# Nanobody design against TrbA

The target is conjugal transfer protein TrbA from Anaerostipes hadrus.

Target sequence: MENPKNIGEILRVLRIAYDLSITDLSEKIRISKSYITEVEKGKKNPSYKILEKYQEGLNIPKDAFDYMLKRNSKRSISYQKMLLNMLKDVVSL

Starting nanobody, numbered sequentially along the chain: QVQLQESGGGLEQPGGSLRLSCATSGVTGSNNFMGWYRQAPGKQRELVATFNRRLGAAYADFVEGRFTISRDNAKNTVYLQMNGLRPEDTAVYYCHAFPRLSPDSLAENYWGQGTQVTVSS

The predicted pose of the binder on its target:
Amino acid sequence: MENPKNIGEILRVLRIAYDLSITDLSEKIRISKSYITEVEKGKKNPSYKILEKYQEGLNIPKDAFDYMLKRNSKRSISYQKMLLNMLKDVVSL
Amino acid sequence: QVQLQESGGGLEQPGGSLRLSCATSGVTGSNNFMGWYRQAPGKQRELVATFNRRLGAAYADFVEGRFTISRDNAKNTVYLQMNGLRPEDTAVYYCHAFPRLSPDSLAENYWGQGTQVTVSS
């Protein structure tokens, strides 16, 4: 399954939802800071193995993680709406 | 250990007001989300309002401007001011906290015991 075109924005909002700096996230999921930065800016498209590191490192159930990506992949979705969705679907679990 | 204690529920008439309080203890003061969910009989628990330290307050659509969430950081207390109450607001209201995630810890959700809000017409 192809990543959403806005995958970088989704992962950035997810990091903000957990109140993590890029440094905090890098340590938590064991991906370099520069790589995370480029993914969030849309300069790199993360592999499914990289996405697994996000999912597992943040302790998110696989089904919830996949649903989060799908629900927030729509064009023109605001960051505030993404955050509200994540609170409902991921953080409250 | 984190503990959340709600108060301020009760019986009100339609159009009335209540203020819910949630006192927190056992957490350093850096909660990422603090807020309120509600659960009516036979329904799933649903988000009412939350305060995120970066983005401020967010509200479910059904709130329609009637409720206001606020936080007193000095008291580690979150409030929900409920105005324009309606019978459909009848539910148990739960305080919720999600502390800041750290590199060495797993995220945990903390829930209060709930406070009953009843709006009878």

All structures and binding effects described here, however plausible, are computed predictions rather than measurements.

## CDR3 and CDR2 against the target's helices

Q: What does Ala107Pro do in the binder's CDR3?

A: It ranks far better than the starting design and becomes the parent sequence. Alanine has no steady target contact, whereas proline rests against the target's Tyr18. The binder's Phe98, Arg100 and Leu106 gain contacts with target Val90, Leu20 and Lys28, respectively. Binder Leu101 leaves Tyr18, and Arg53 and Arg54 lose their salt bridges to target Asp19. Proline probably stiffens the loop in a useful shape while giving the aromatic ring a nonpolar partner.

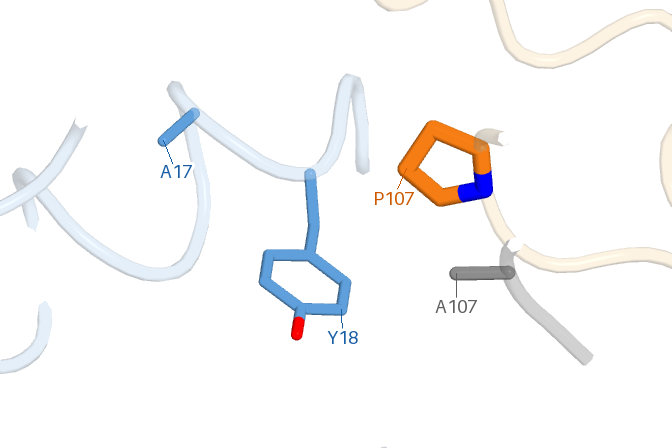
Ala107Pro beside target Ala17 and Tyr18, with the old side chain in gray, the new one in orange and target residues in blue. Dashes in these pictures mark polar contacts in a single prediction; the text goes by what most predictions agree on, which may be fewer bonds.

Q: How does Asn52Phe in CDR2 fare?

A: The calculation strongly disfavors it. Asparagine only grazes target Ile16, while phenylalanine reaches Leu83 and Leu87, and binder Arg53 regains its salt bridge to Asp19. However, binder Leu55 loses target Ile16, and binder Ala58 loses target Leu84. The ring may crowd out neighbors that already fit.

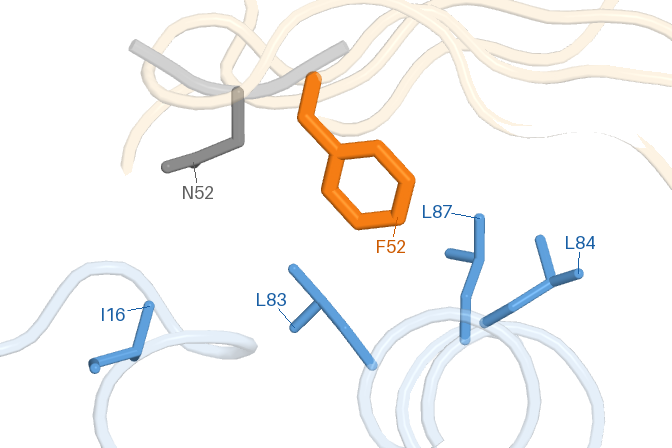
Asn52Phe with target Ile16, Leu83, Leu84 and Leu87.

Q: What happens when Pro107Ile puts a branched side chain in CDR3?

A: The variant ranks far worse. Isoleucine touches target Val91 instead of Tyr18, and binder Arg100 loses its hold on Asp19 and Leu20, including a hydrogen bond to the Asp19 backbone. The return of the Leu101 contact with Tyr18 and the Arg54 salt bridge to Asp19 does not compensate. This suggests that proline helps position Arg100.

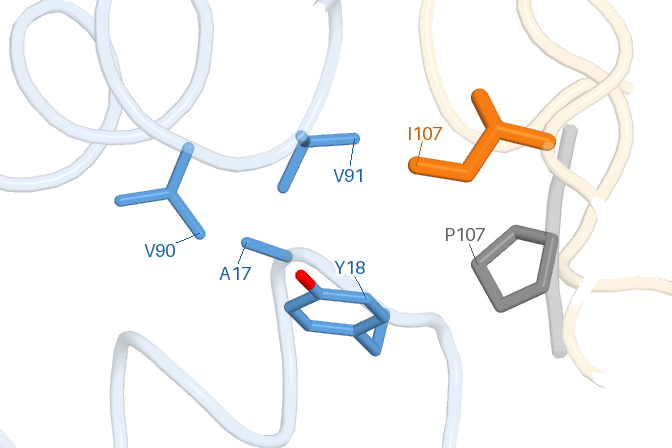
Pro107Ile with target Ala17, Tyr18, Val90 and Val91.

Q: What is the effect of Tyr59His in the binder's CDR2?

A: This mutation ranks worse than the parent sequence. Either ring only brushes target Gln80 and Leu84, so local contacts do not explain the result. The losses appear in CDR3, where Arg100 gives up target Leu20 and its salt bridge to Asp24, and Leu106 gives up Lys28.

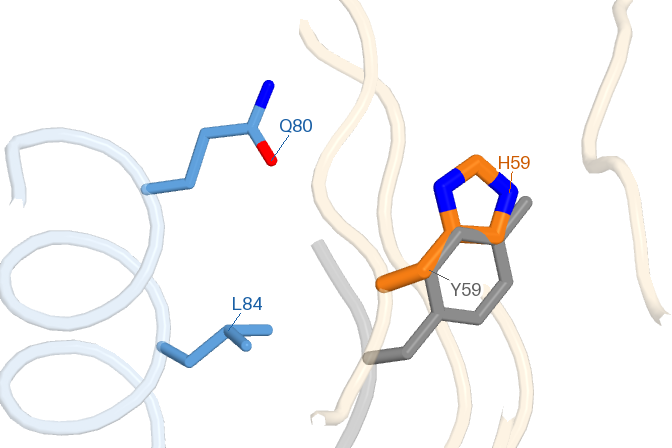
Tyr59His near target Gln80 and Leu84.

Q: How does Pro107Leu compare with the parent sequence?

A: It is disfavored, and proline stays. Leucine keeps the contact with target Tyr18, yet binder Arg100 loses Leu20 and its hydrogen bond to the Asp19 backbone, and Leu106 loses Lys28. Touching Tyr18 is apparently not enough. With alanine, isoleucine and leucine all behind proline, backbone constraint is the likelier advantage.

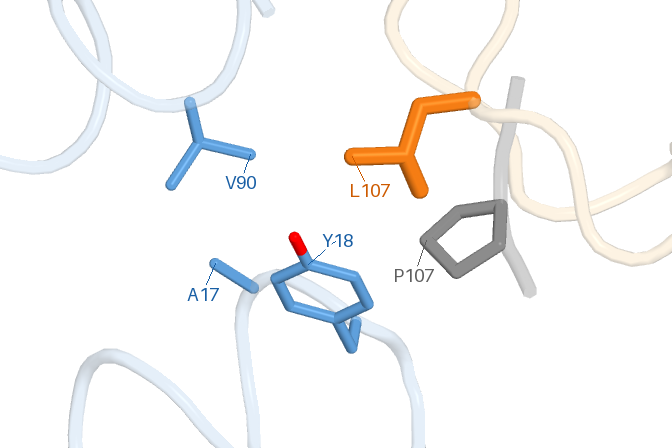
Pro107Leu with target Ala17, Tyr18 and Val90.

Q: What follows when Leu55Glu brings a negative charge into CDR2?

A: The design ranks far worse, and the binder adopts a different pose. Leucine lies against target Ile16, Tyr79 and Leu83. Glutamate keeps Ile16 but trades the others for salt bridges to Arg12 and Arg15. Exposed charge pairs seem a poor replacement for a side chain that fills this hydrophobic patch.

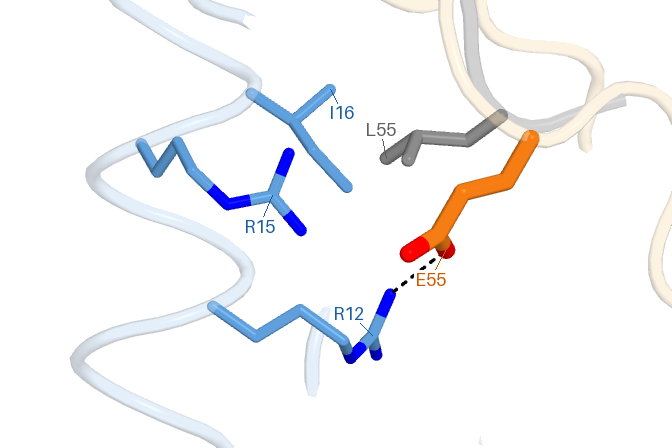
Leu55Glu with target Arg12, Arg15 and Ile16, the old binder laid onto the new pose.

## CDR1 and the CDR3 rim

Q: Where does Phe33Leu in CDR1 rank?

A: It is favored by the calculation and joins Pro107 in the parent sequence. Leucine meets the same target residues as phenylalanine: Ala17, Leu83 and Leu87. Elsewhere, binder Thr50 gains contact with Leu83, and Asp104 forms a backbone hydrogen bond with target Lys28. The smaller side chain may let the surfaces settle together while keeping the site hydrophobic.

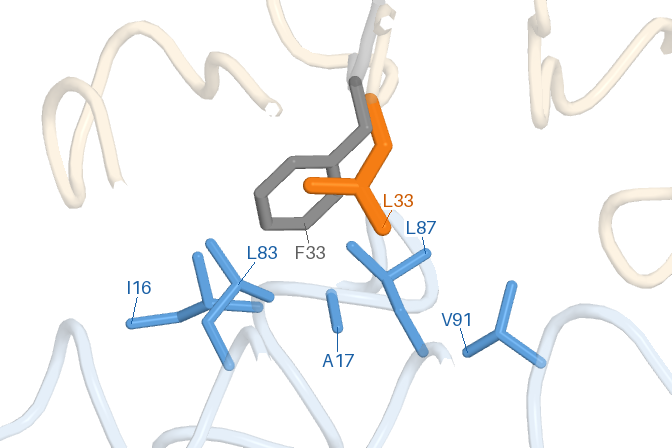
Phe33Leu among target Ile16, Ala17, Leu83, Leu87 and Val91.

Q: How does the calculation treat Asp104Pro in CDR3?

A: It ranks the mutation far worse. The backbone hydrogen bond with target Lys28 disappears, and proline only skims Leu20, Asp24, Glu27 and Lys28, although binder Arg100 gains a salt bridge to Asp19. Proline has no backbone amide hydrogen and few allowed conformations, either of which could upset this stretch of the loop.

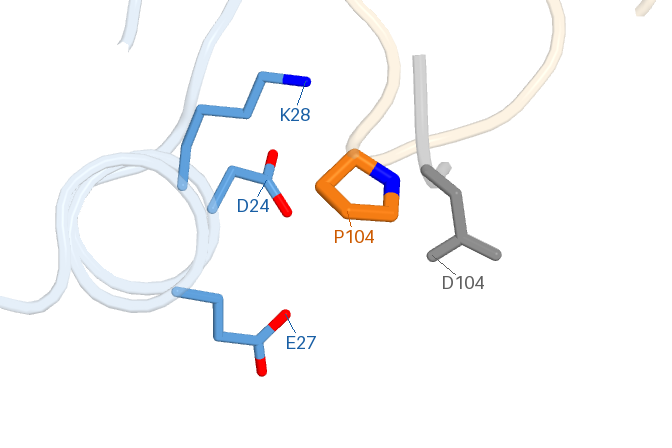
Asp104Pro near target Asp24, Glu27 and Lys28.

Q: What comes of Asn31Arg in CDR1?

A: The ranking is essentially unchanged, so asparagine stays. It makes only glancing contact with target Ile16 and Asp19, whereas arginine forms a salt bridge to Asp19. The cost of ordering a long side chain and displacing water may cancel the benefit.

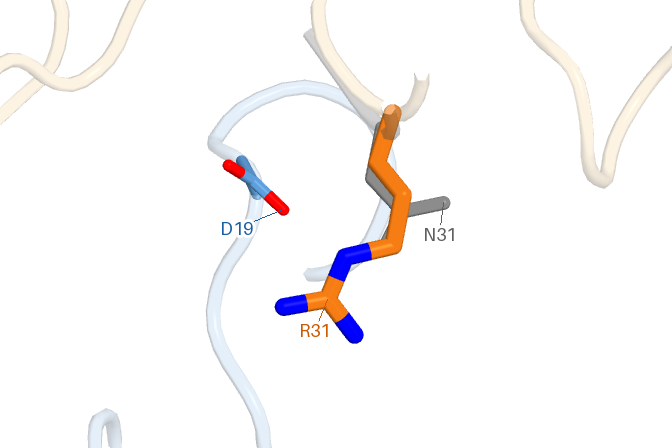
Asn31Arg beside target Asp19.

Q: What does Ser105Phe do in CDR3?

A: It is heavily disfavored, and the pose shifts. Serine lightly touches target Lys28, and phenylalanine does no more with target Asn59. Binder Leu33 loses Leu87, and framework Leu47 loses Leu87 and Lys88. New contacts from binder Asn31 and Leu101 to Ala17, and from Arg54 to Asp19, do not make up for this. A rigid, nonpolar ring may fit poorly on this polar rim.

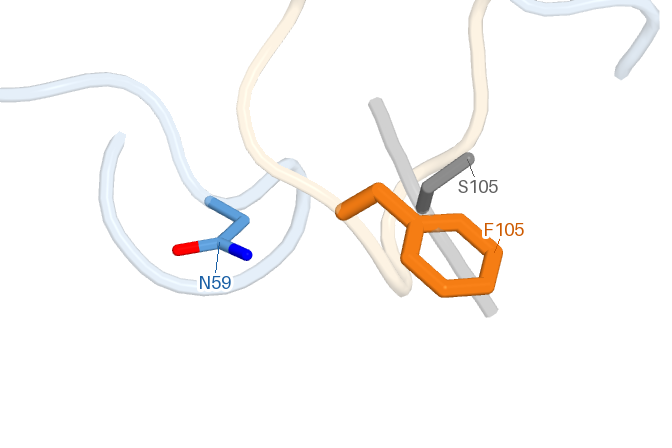
Ser105Phe near target Asn59, the old binder laid onto the new pose.

Q: How does Asn109Thr, toward the end of CDR3, turn out?

A: Threonine ranks far worse and shifts the pose. Asparagine hydrogen-bonds to the backbone of target Val91, which threonine merely grazes. Binder Leu101 and Pro103 pick up target Val90 and Lys28, but Leu33 loses Leu83, Phe98 loses Tyr18, and Arg100 loses its bond to the Asp19 backbone. Asparagine's longer reach and amide group probably anchor this edge.

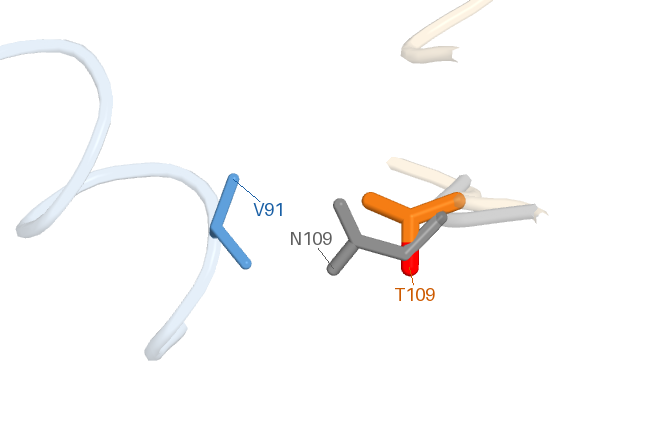
Asn109Thr beside target Val91, the old binder laid onto the new pose.

Q: What is the result of Ser105Lys in CDR3?

A: It ranks about level with the parent sequence and is not kept. Like serine, lysine hardly engages target Lys28. Length alone therefore seems not to be the trouble with phenylalanine, since a flexible, charged chain can turn toward water.

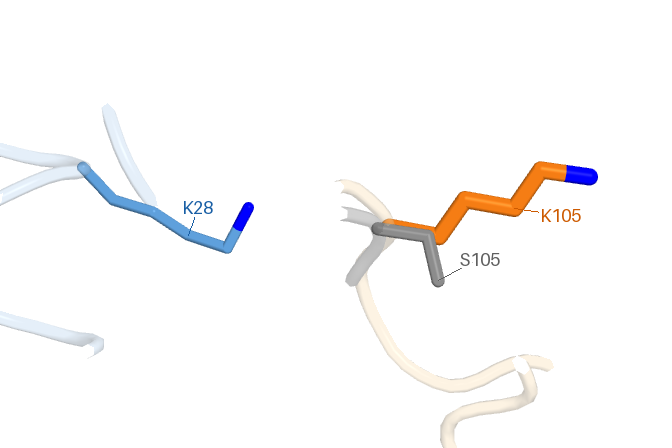
Ser105Lys near target Lys28.

## The Asp19 loop and the helical face

Q: What happens with Arg100Phe in CDR3?

A: The variant ranks far worse, and no reliable placement on the target emerges. Arginine hydrogen-bonds to the target's Asp19 backbone, lies along Leu20 and forms a salt bridge with Asp24. Phenylalanine can supply neither polar interaction, a likely cause, though its own contacts cannot be judged.

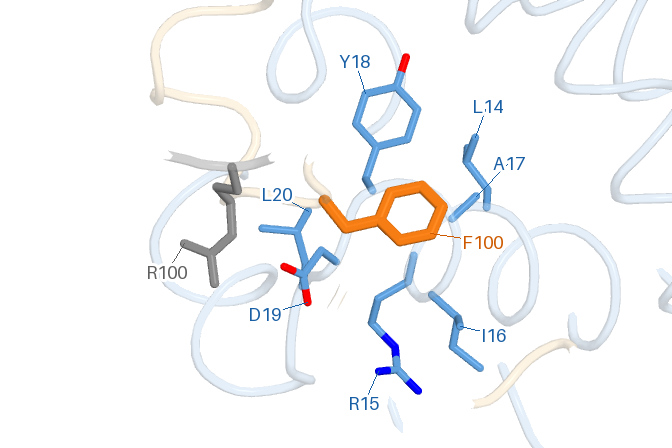
Arg100Phe by target residues Leu14 through Leu20, the variant laid onto the earlier design's pose.

Q: How does a larger side chain from Ala58Ile affect CDR2?

A: The calculation shows no real preference, and alanine remains. Alanine contacts target Gln80 and Leu84, while isoleucine covers Leu83, Leu84 and Leu87. Binder Asp61 gains a salt bridge to Lys81, Phe98 gains Ala17, and Leu106 gains Tyr18. However, binder Leu33 and Thr50 lose Leu83, and Leu47 loses Leu87, so packing seems redistributed more than improved.

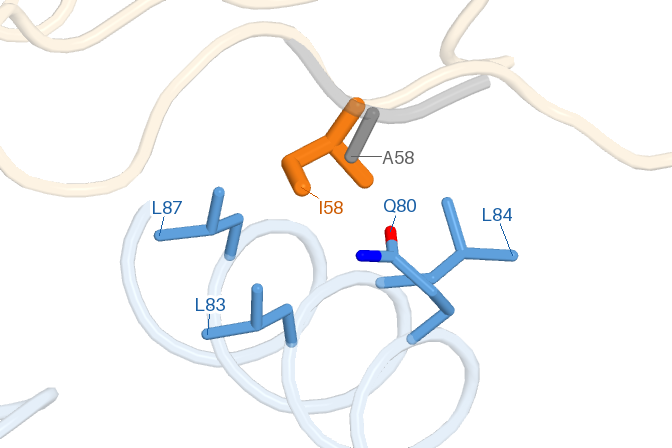
Ala58Ile with target Gln80, Leu83, Leu84 and Leu87.

Q: Where does Thr50Ile in CDR2 leave the design?

A: It ranks much as before, and threonine is retained. Both side chains sit against target Leu83 and Leu87, and isoleucine adds Leu84. Binder Leu47 and Ala58 already cover that leucine, which may leave little to gain.

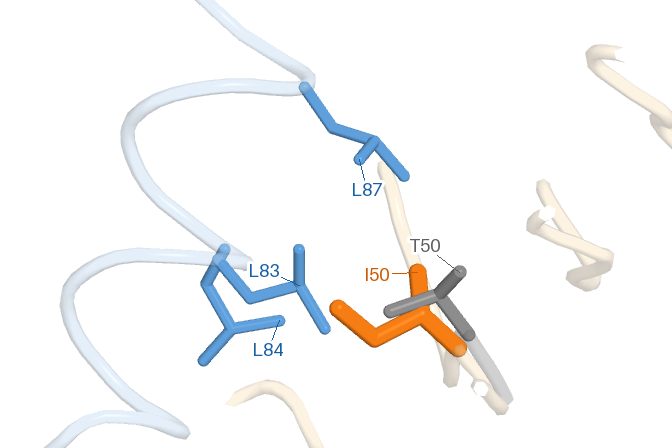
Thr50Ile against target Leu83, Leu84 and Leu87.

Q: What does the polar, uncharged replacement Arg100Gln do in CDR3?

A: This round is strongly disfavored. Glutamine only brushes target Leu20, Asp24 and Lys28, losing arginine's salt bridge and its bond to the Asp19 backbone. The backbone hydrogen bond with Lys28 passes from binder Asp104 to Pro103, and Ala58 loses target Leu84. Together with the phenylalanine result, this suggests that the site needs both reach and positive charge.

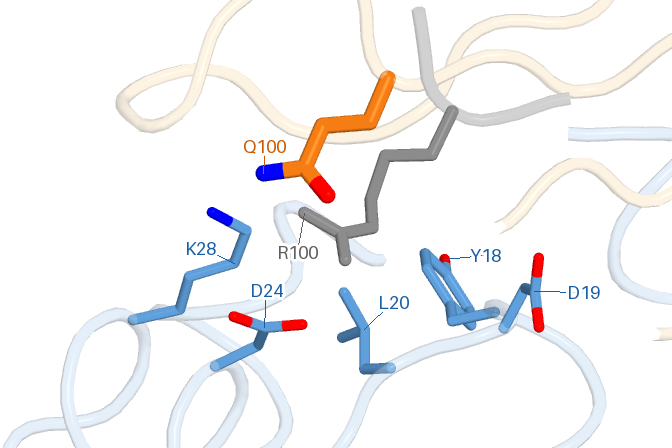
Arg100Gln with target Tyr18, Asp19, Leu20, Asp24 and Lys28.

Q: How does Phe98Ile in CDR3 fare?

A: Isoleucine ranks far worse. Phenylalanine spans target Tyr18 and Val91, whereas isoleucine keeps only Val91. Binder Thr50 also loses Leu83, and Arg100 loses Leu20. The broad aromatic ring seems needed to reach across both target helices.

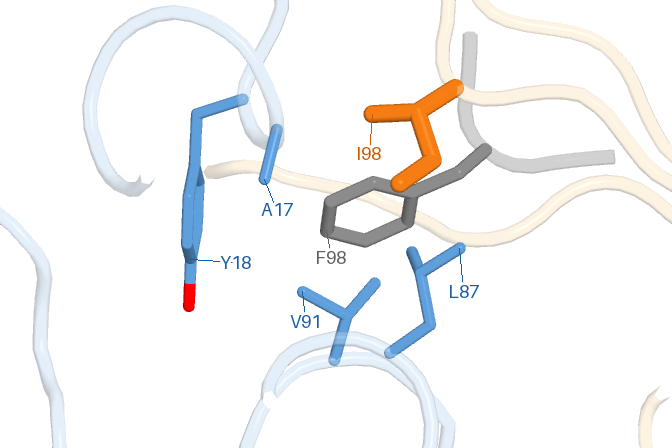
Phe98Ile with target Ala17, Tyr18, Leu87 and Val91.

## What TrbA wants from a binder

The best design carries Phe33Leu/Ala107Pro. It ranks far better than the start, and its interface is predicted with confidence.

Final sequence: QVQLQESGGGLEQPGGSLRLSCATSGVTGSNNLMGWYRQAPGKQRELVATFNRRLGAAYADFVEGRFTISRDNAKNTVYLQMNGLRPEDTAVYYCHAFPRLSPDSLPENYWGQGTQVTVSS

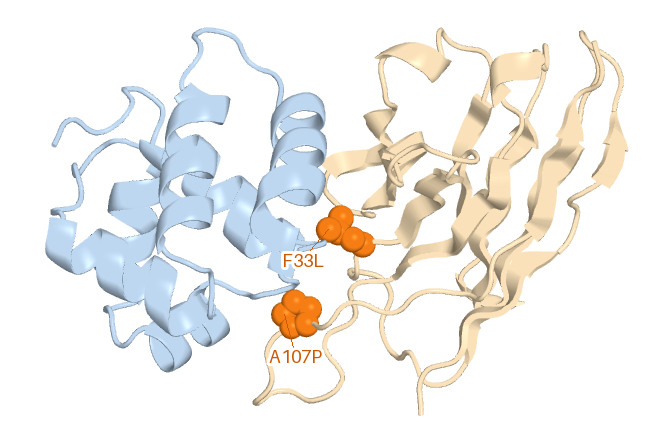
The whole final complex, with the target in pale blue, the binder in pale orange and the side chains that differ from the start as orange spheres.

The predictions favor well-fitted, mostly nonpolar cover for the target's Ile16, Ala17, Leu83, Leu84 and Leu87, supplied by binder Leu33, Leu47, Thr50, Leu55 and Ala58. Leucine is preferred to phenylalanine at 33 and to glutamate at 55. Isoleucine at 50 or 58 is tolerated without benefit.

In CDR3, they favor an aromatic ring at 98 across target Tyr18 and Val91, and proline at 107 against Tyr18. The polar anchors are binder Arg100, reaching target Asp24 and the Asp19 backbone, Asn109, bonded to the Val91 backbone, and Asp104, with its backbone bond to Lys28.

The calculation argues against replacing those anchors, placing phenylalanine at binder position 52 or 105, or swapping binder Tyr59 for histidine. An added salt bridge to target Asp19 brings no predicted gain by itself, and bridges to Arg12 and Arg15 do not repay the loss of hydrophobic fit.